# Mutations in a minibinder against a Deinococcus SCP2 domain-containing protein

The target is an SCP2 domain-containing protein from Deinococcus.

Target sequence: MAESHLGWAAGVSPLPFQNGEELEDLLTRVFQKAADPGPVQGRLALTFAIHAPDAWLRVDGRDGHAASLSRGQSARDASSDLTFAMSGETAHAFWRGELNPVAAITAGKLKLSGPLLRALALAPGLAKVQAAYRAETGGE

Starting minibinder sequence: SEEERRQRELRYLRKKAINFIDQFVDYLAARGGEEAARLAIIVKRESRAQQEAVKNVDELDRALDRLAAGIYKLFTQ

Backbone model:
């Protein structure tokens, strides 16, 4: 049940998802809306492995032509070039643009598996994903 | 050419790696005192020199991973 959409104004944003399915639905819409070309241009597959709640989203750009999205068990089981692991609360703050990636990594809130340099090459697209996330979560 | 493309990619990624390390060091050093601030200056200079000396993207990637791990250890122990 999403009880938090009623104009929360005090600088506290309740999470827009209560479970992994809702989070996977949200993230699917976000990555579709963002249309970030980075994974395709880099021929990279990315997995976002989220806990609390458990959720998986995979963005596969390996063929270099179009990114494909997968979620749930199939995303969890597929190998990727980069895996970003974090809690649902961290994911929310990160994609809202409220959490600095360097700070998240340093504090252990975001765990990156795979070559750091390739993850840095995706940085130009992060703003597109964050904008899409803000649009999908109400902007407020 | 393919070589020109590889060199443009190396230059681009080197800039990103240097910027990441600079931010990483500054973030870690902010939790320390004057000693950490002085160390941060030295570490950033040395890290840049290492990143500028690599010849290809594979070497840059390995250097970046080693620098990040070493820097984390240096400032948190």
């Amino acid at each position: 049940m999403a009880e938090s959409h009623l104009g929360w104004a005090a600088g506290v944003s309740p999470l827009p998802f209560q479970n992994g399915e809702e989070l996977e639905d949200l993230l699917t819409r976000v990555f579709q809306k963002a249309a970030d070309p980075g994974p395709v241009q880099g021929r990279l597959a990315l997995t976002f492995a989220i806990h609390a709640p458990d959720a998986w989203l995979r963005v596969d750009g390996r063929d270099g032509h179009a990114a494909s999205l997968s979620r749930g068990q199939s995303a969890r089981d597929a190998s990727s070039d980069l895996t970003f692991a974090m809690s649902g609360e961290t994911a929310h703050a990160f994609w809202r643009g409220e959490l600095n990636p360097v700070a998240a990594i340093t504090a252990g809130k975001l765990k990156l598996s795979g070559p750091l340099l390739r993850a840095l090459a995706l940085a130009p697209g992060l703003a597109k994903v964050q904008a899409a996330y803000r649009a999908e979560t109400g902007g407020e | 050419s393919e070589e020109e493309r590889r060199q443009r990619e190396l230059r681009y990624l080197r800039k990103k790696a240097i910027n990441f390390i600079d931010q990483f060091v500054d973030y870690l050093a902010a939790r320390g005192g004057e000693e950490a601030a002085r160390l941060a200056i030295i570490v950033k200079r040395e890290s840049r020199a290492q990143q500028e000396a690599v010849k290809n993207v594979d070497e840059l990637d390995r250097a970046l991973d080693r620098l990040a791990a070493g820097i984390y250890k240096l400032f948190t122990q």

All structures here are computed models of the binder with its target, and every binding outcome is predicted from them, not measured.

## Helices 1 and 3 along the target surface

Round 1 introduces L60M in helix 3 of the binder, and predicted affinity is much lower. In the starting design, L60 rests against target L117. With methionine, the binder cannot be placed reliably on the target, so its new contacts are unknown. Both side chains are hydrophobic, which suggests that the shape of leucine matters as well as its nonpolar character. The starting design remains the parent sequence.

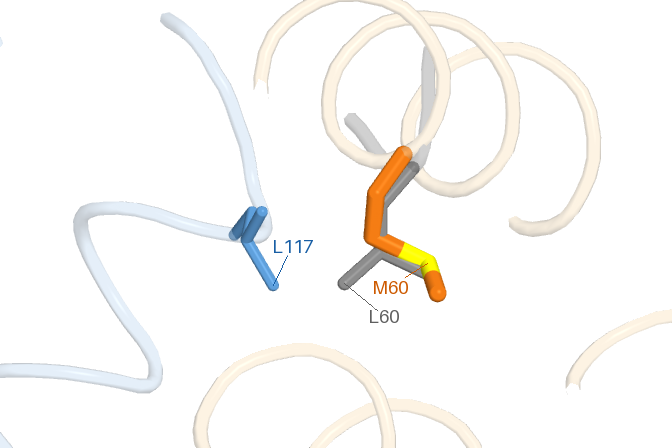
L60M overlaid on the parent's pose beside target L117, with the old side chain in gray, the new one in orange and the target in blue. Only one of the repeated predictions is pictured each time, with dashes for its possible hydrogen bonds; the text follows the consensus of the predictions, so the two can differ.

In round 2, F24Y in binder helix 1 is favored by the calculation. F24 lies against target V102 and T106, whereas Y24 only grazes V102, I105 and T106. New contacts appear elsewhere: binder Y12 meets target P124, binder Q23 forms a hydrogen bond with target N100, and binder Y27 reaches target V102. The gain may therefore come from a small change in how the helix sits, more than from the tyrosine's own contacts. F24Y is carried into the parent sequence.

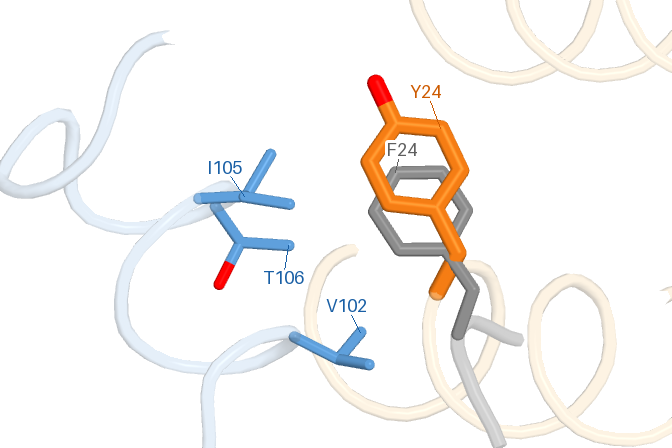
F24Y with target V102, I105 and T106.

Round 3 tests A17T in helix 1, which is predicted to be strongly deleterious. Binder A17 is in faint contact with target L117 and L120, and the threonine variant has no dependable bound arrangement. Threonine adds a methyl and a hydroxyl group close to the backbone. These may crowd the target leucines, and threonine is also less suited to a helix than alanine. The mutation is dropped.

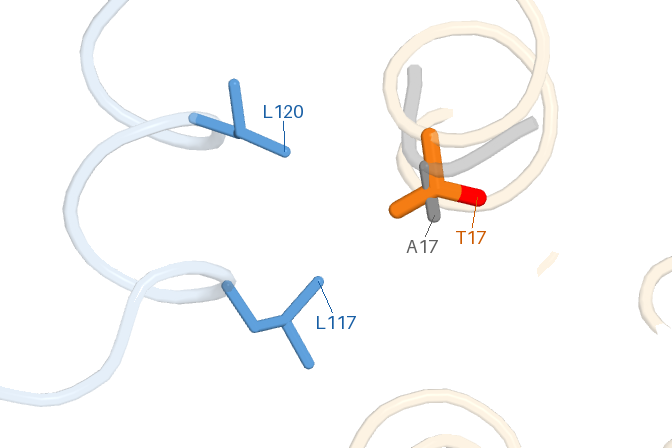
A17T with target L117 and L120.

## Helix 2 and the adjoining loop

With Q51M in round 4, predicted affinity is higher. Neither glutamine nor methionine at this position in binder helix 2 makes a lasting contact with the target, and the contact between binder Y12 and target P124 disappears. The contacts do not explain the improvement, although they suggest that the Y12 interaction is dispensable. The parent sequence now carries F24Y and Q51M.

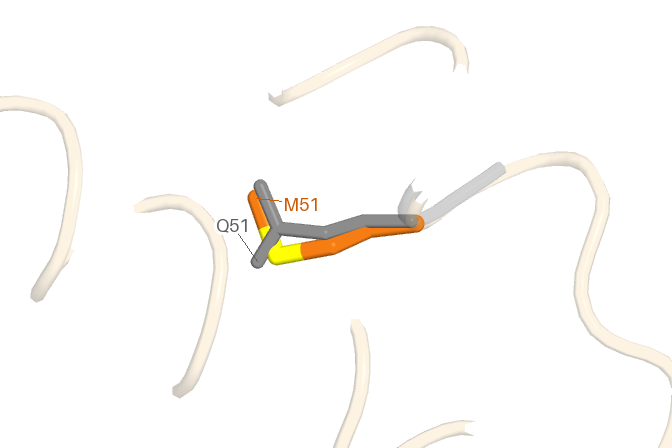
Q51M, with no target residue near enough to be drawn.

Round 5 makes N56T in the binder loop leading into helix 3, and the mutation is predicted to be neutral. One small polar side chain replaces another, and neither engages the target consistently, in keeping with the lack of a clear effect. The parent sequence retains N56.

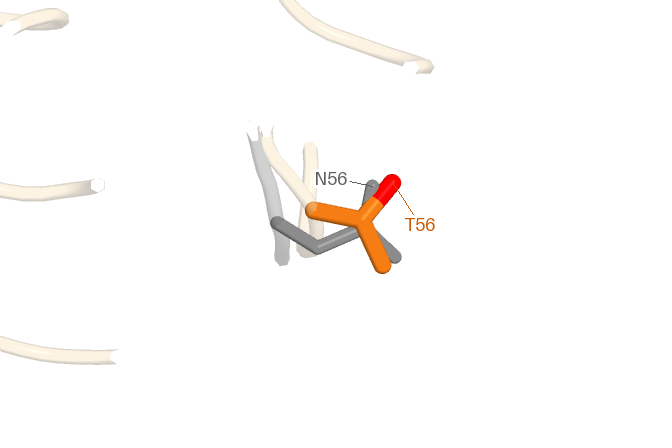
N56T, with no target residue close enough to appear.

## Helix 3 near target L117

L60K, in round 6, is strongly disfavored by the calculation. The parent's L60 makes a hydrophobic contact with target L117, while the lysine variant yields no trustworthy model of the complex. A charged amino group is a poor partner for leucine, but charge cannot be the whole explanation, since uncharged methionine also fares badly. Both replacements are longer and more flexible than leucine and may fit its space poorly. L60 is kept.

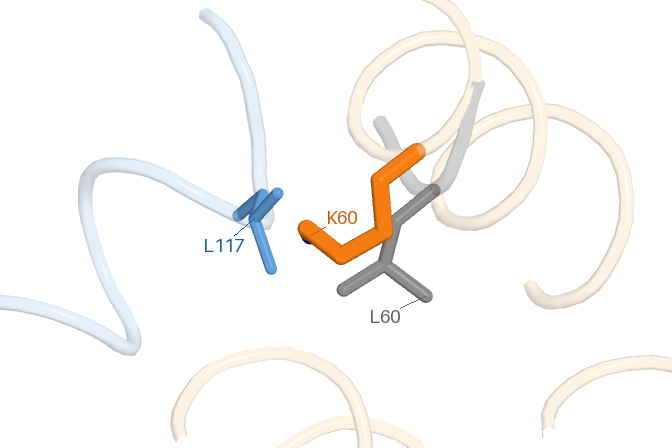
L60K overlaid on the parent's pose, with target L117.

Round 7 places V57P near the start of binder helix 3, and predicted affinity falls sharply. Valine and proline both brush target L117, so the contacts do not account for the loss. Proline restricts the backbone and could shift the beginning of the helix, along with the nearby residues that face L117. The parent sequence is unchanged.

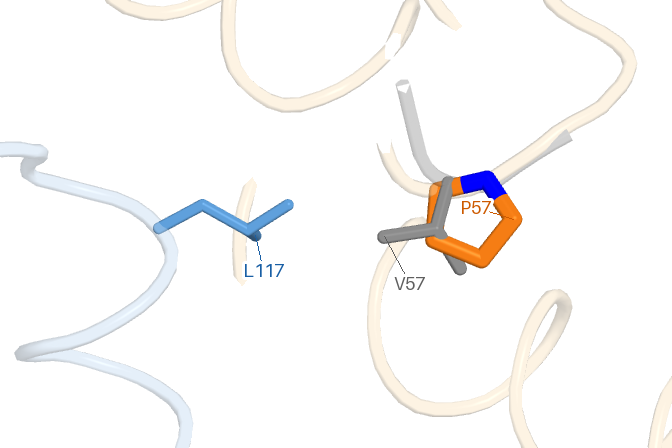
V57P beside target L117.

In round 8, L60I is predicted to be highly deleterious. In place of the parent's defined contact with target L117, the position of the whole binder becomes uncertain. Isoleucine matches leucine in size and is similarly hydrophobic, but it branches one carbon closer to the backbone. Together with the methionine and lysine results, this points to a need for leucine's particular geometry at binder position 60. The mutation is not retained.

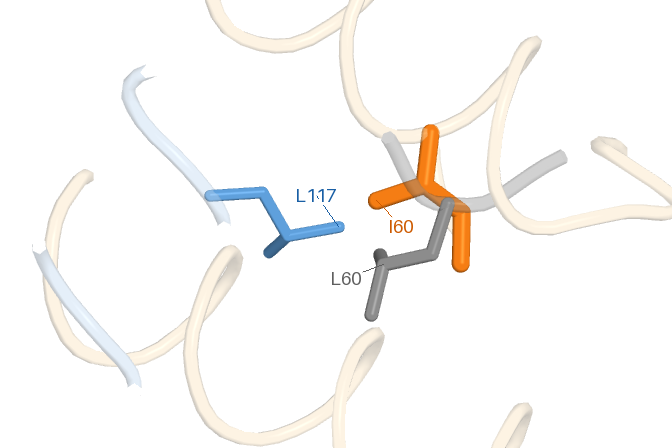
L60I beside target L117.

## The middle of helix 1

Round 9 introduces Q23W and gives a much lower predicted affinity. Binder Q23 forms a hydrogen bond with target N100 and leans against target V102. No reliable binding mode emerges with tryptophan. Its large, rigid ring cannot reproduce the hydrogen-bonding pattern of the glutamine amide and may be hard to accommodate here. The parent sequence keeps Q23.

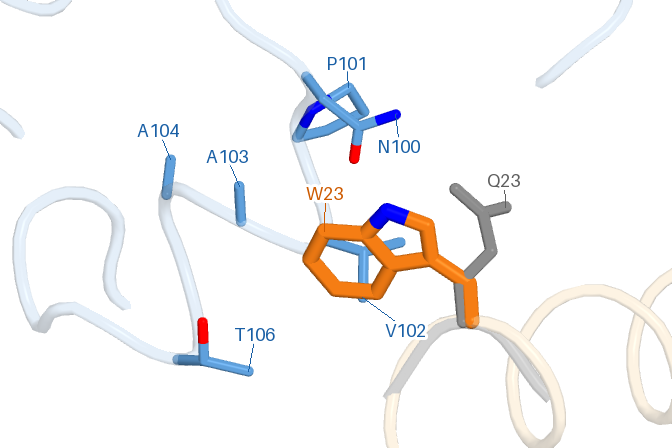
Q23W overlaid on the parent's pose, with target N100, P101, V102, A103, A104 and T106.

The calculation also strongly disfavors Q23R in round 10. Arginine preserves the contact with target V102 but loses the hydrogen bond to target N100. Touching the valine is evidently not sufficient, and a neutral amide of moderate length may suit this site better than a long, positively charged side chain. Glutamine again stays.

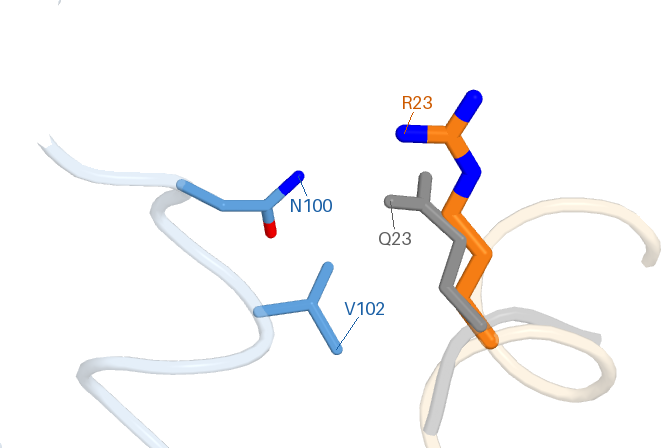
Q23R with target N100 and V102.

Round 11 tests F20L, and predicted affinity is far lower. The ring of binder F20 touches target V102, L116 and L120, bridging two helical segments of the target. The leucine variant cannot be docked with any certainty. Although leucine is hydrophobic, it is smaller and lacks the broad, flat face that probably lets phenylalanine fill this site. F20 remains in the parent sequence.

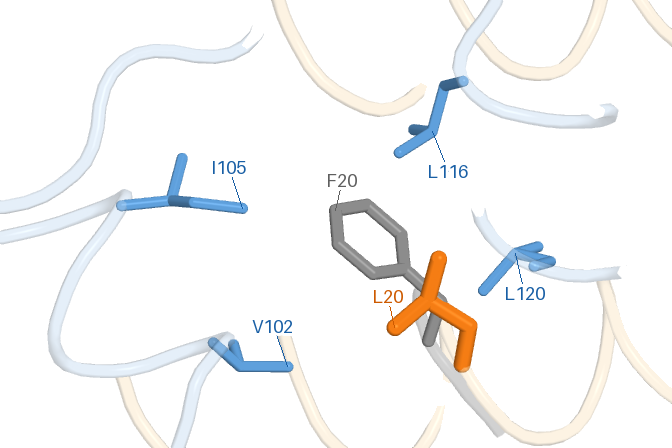
F20L with target V102, I105, L116 and L120.

A17Q, in round 12, is predicted to be strongly deleterious. The light contacts of alanine with target L117 and L120 give way to a poorly defined complex. Glutamine, unlike threonine, is well suited to helices, so helix preference alone is unlikely to explain both results. Both are larger and more polar than alanine, a probable disadvantage where the binder passes close to nonpolar target side chains. A17 is retained.

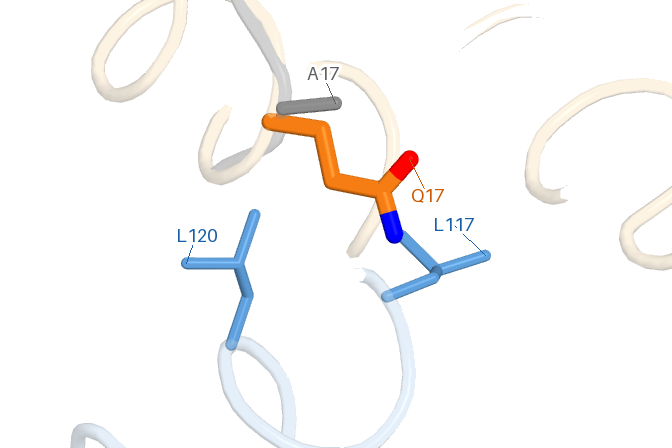
A17Q overlaid on the parent's pose, with target L117 and L120.

## Around target L117 and A121

Round 13 makes D61S in binder helix 3, which is predicted to be beneficial. Aspartate and serine both sit against target L117. In the starting design D61 also forms a hydrogen bond with the L117 backbone, but that bond is already absent from the current parent. The contacts do not reveal the source of the gain, though a small, uncharged side chain may be easier to place beside leucine than a carboxylate. D61S joins F24Y and Q51M in the parent sequence.

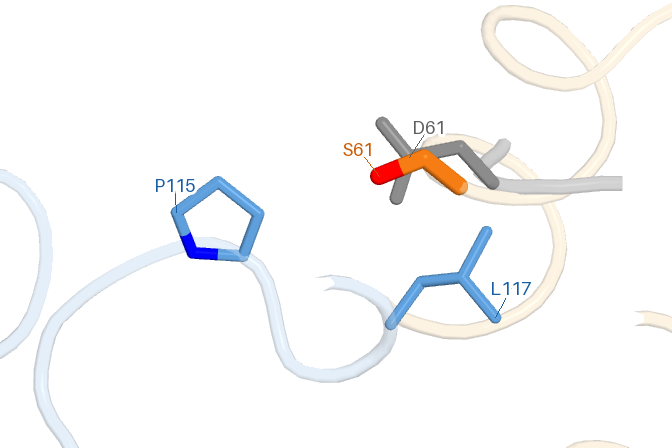
D61S with target P115 and L117.

Predicted affinity is lower with L13A in round 14. L13, in binder helix 1, reaches both target L117 and A121, whereas alanine reaches only L117. The shorter side chain covers less of this hydrophobic surface, which plausibly explains the loss. The penalty is clear, though smaller than those at binder positions 20 and 60, and the mutation is dropped.

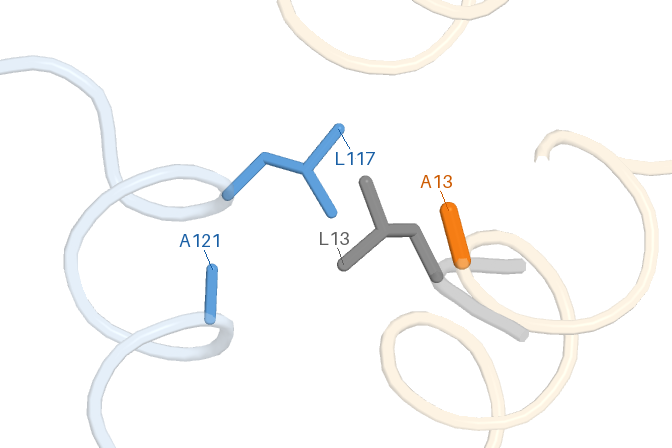
L13A with target L117 and A121.

## Helix 1 opposite target V102 and L120

Round 15 repeats F20L, now in the parent containing D61S, and it is again strongly disfavored by the calculation. This time the complex is well enough defined to show leucine touching target V102, L116 and L120, the same partners as phenylalanine. Reaching those residues is therefore not enough. The aromatic ring probably fills the space between them more completely, and the parent sequence keeps it.

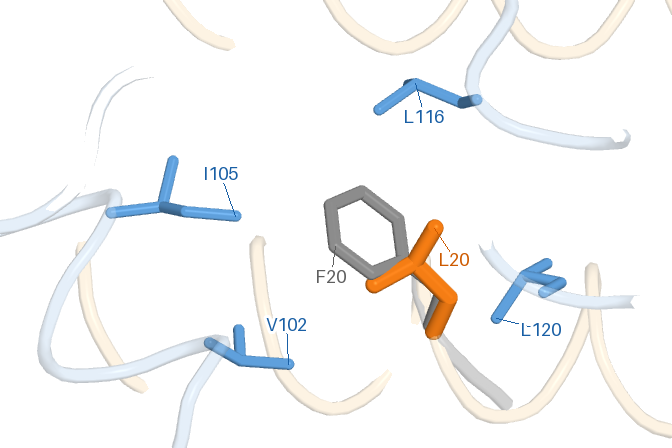
F20L among target V102, I105, L116 and L120.

In round 16, A17P leads to a much lower predicted affinity. Binder A17 lies at the edge of contact with target L117 and L120, and the proline variant has no settled placement. Proline lacks the backbone amide hydrogen needed within a helix and may bend the segment between binder L13 and F20. Like threonine and glutamine, it also adds bulk where there seems to be little room. Alanine stays.

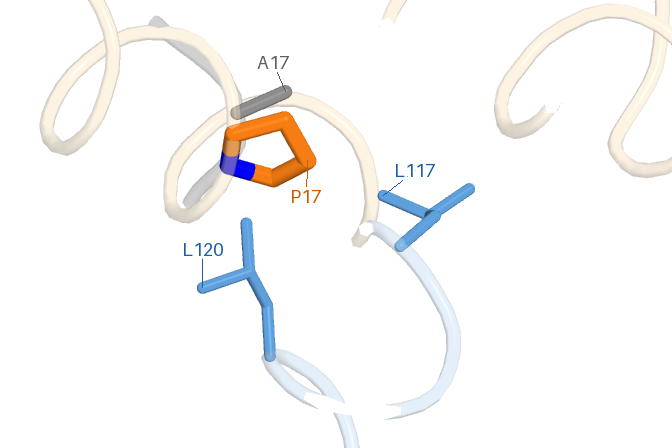
A17P overlaid on the parent's pose, with target L117 and L120.

Round 17 introduces Q23K, which is predicted to be deleterious. Glutamine and lysine both contact target V102, and in this parent Q23 no longer shows a hydrogen bond to target N100. Loss of that bond thus cannot explain every result at binder position 23. The lysine, arginine and tryptophan variants are more consistent with a preference for an uncharged side chain of modest size. The parent sequence is unchanged.

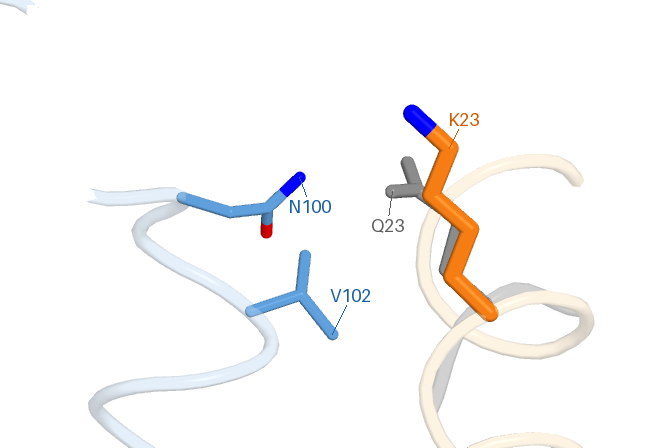
Q23K with target N100 and V102.

The reversion Y24F in round 18 leaves predicted affinity about the same. Either ring lies against target V102 and T106, although binder L13 loses its contact with target A121 in the variant. The tyrosine hydroxyl appears to add little in this background, so its advantage in round 2 may depend on the surrounding sequence. The result also suggests that the penalty for L13A involves more than the A121 contact alone. Y24 is kept.

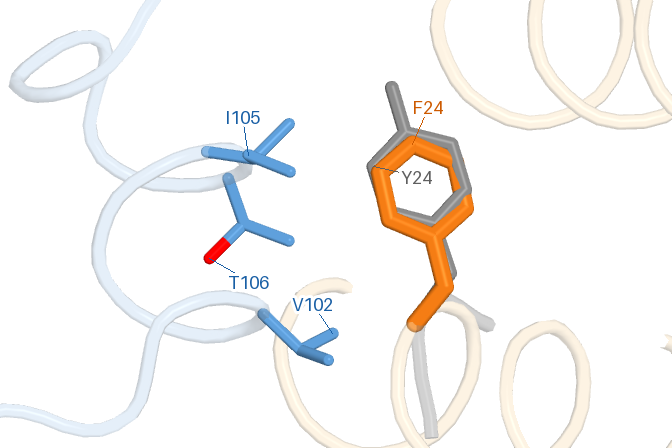
Y24F with target V102, I105 and T106.

## The interface as a whole

The best design overall is the parent sequence established in round 13, which carries F24Y, Q51M and D61S. Its predicted affinity is much higher than that of the starting design, and its interface is modelled with confidence.

Final sequence: SEEERRQRELRYLRKKAINFIDQYVDYLAARGGEEAARLAIIVKRESRAQMEAVKNVDELSRALDRLAAGIYKLFTQ

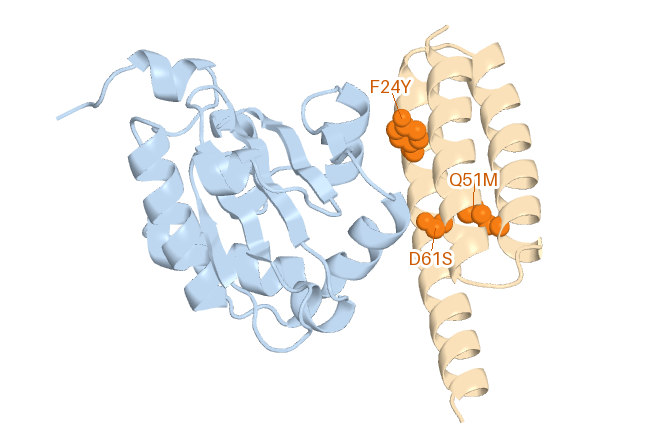
The whole final complex, with the target in pale blue, the binder in pale orange and the side chains that differ from the start as orange spheres.

The predictions favor a binder that covers a largely hydrophobic target surface with closely fitting side chains. From binder helix 1, L13 meets target L117 and A121, and F20 spans target V102, L116 and L120. Further along, binder Q23, Y24, Y27 and L28 together cover target V102, A103 and T106. From helix 3, binder L60, S61 and L64 gather around target L117. Binder L64 also touches target L116, whose backbone forms a hydrogen bond with binder D65. Positions 27, 28, 64 and 65 are not mutated, so their preferences remain untested.

Among the binder residues compared, the calculation favors leucine at 13 and 60, alanine at 17, phenylalanine at 20, glutamine at 23 and the small, neutral serine at 61. Position 24 accepts either tyrosine or phenylalanine in the final background, and methionine is favored at 51 for a reason the contacts do not show. The predictions argue against shrinking L13 or F20, enlarging A17, placing a bulky or positively charged residue at 23, and introducing proline at 17 or 57. At position 60 they disfavor even close hydrophobic substitutes for leucine, which suggests that side-chain shape matters on this surface alongside hydrophobicity.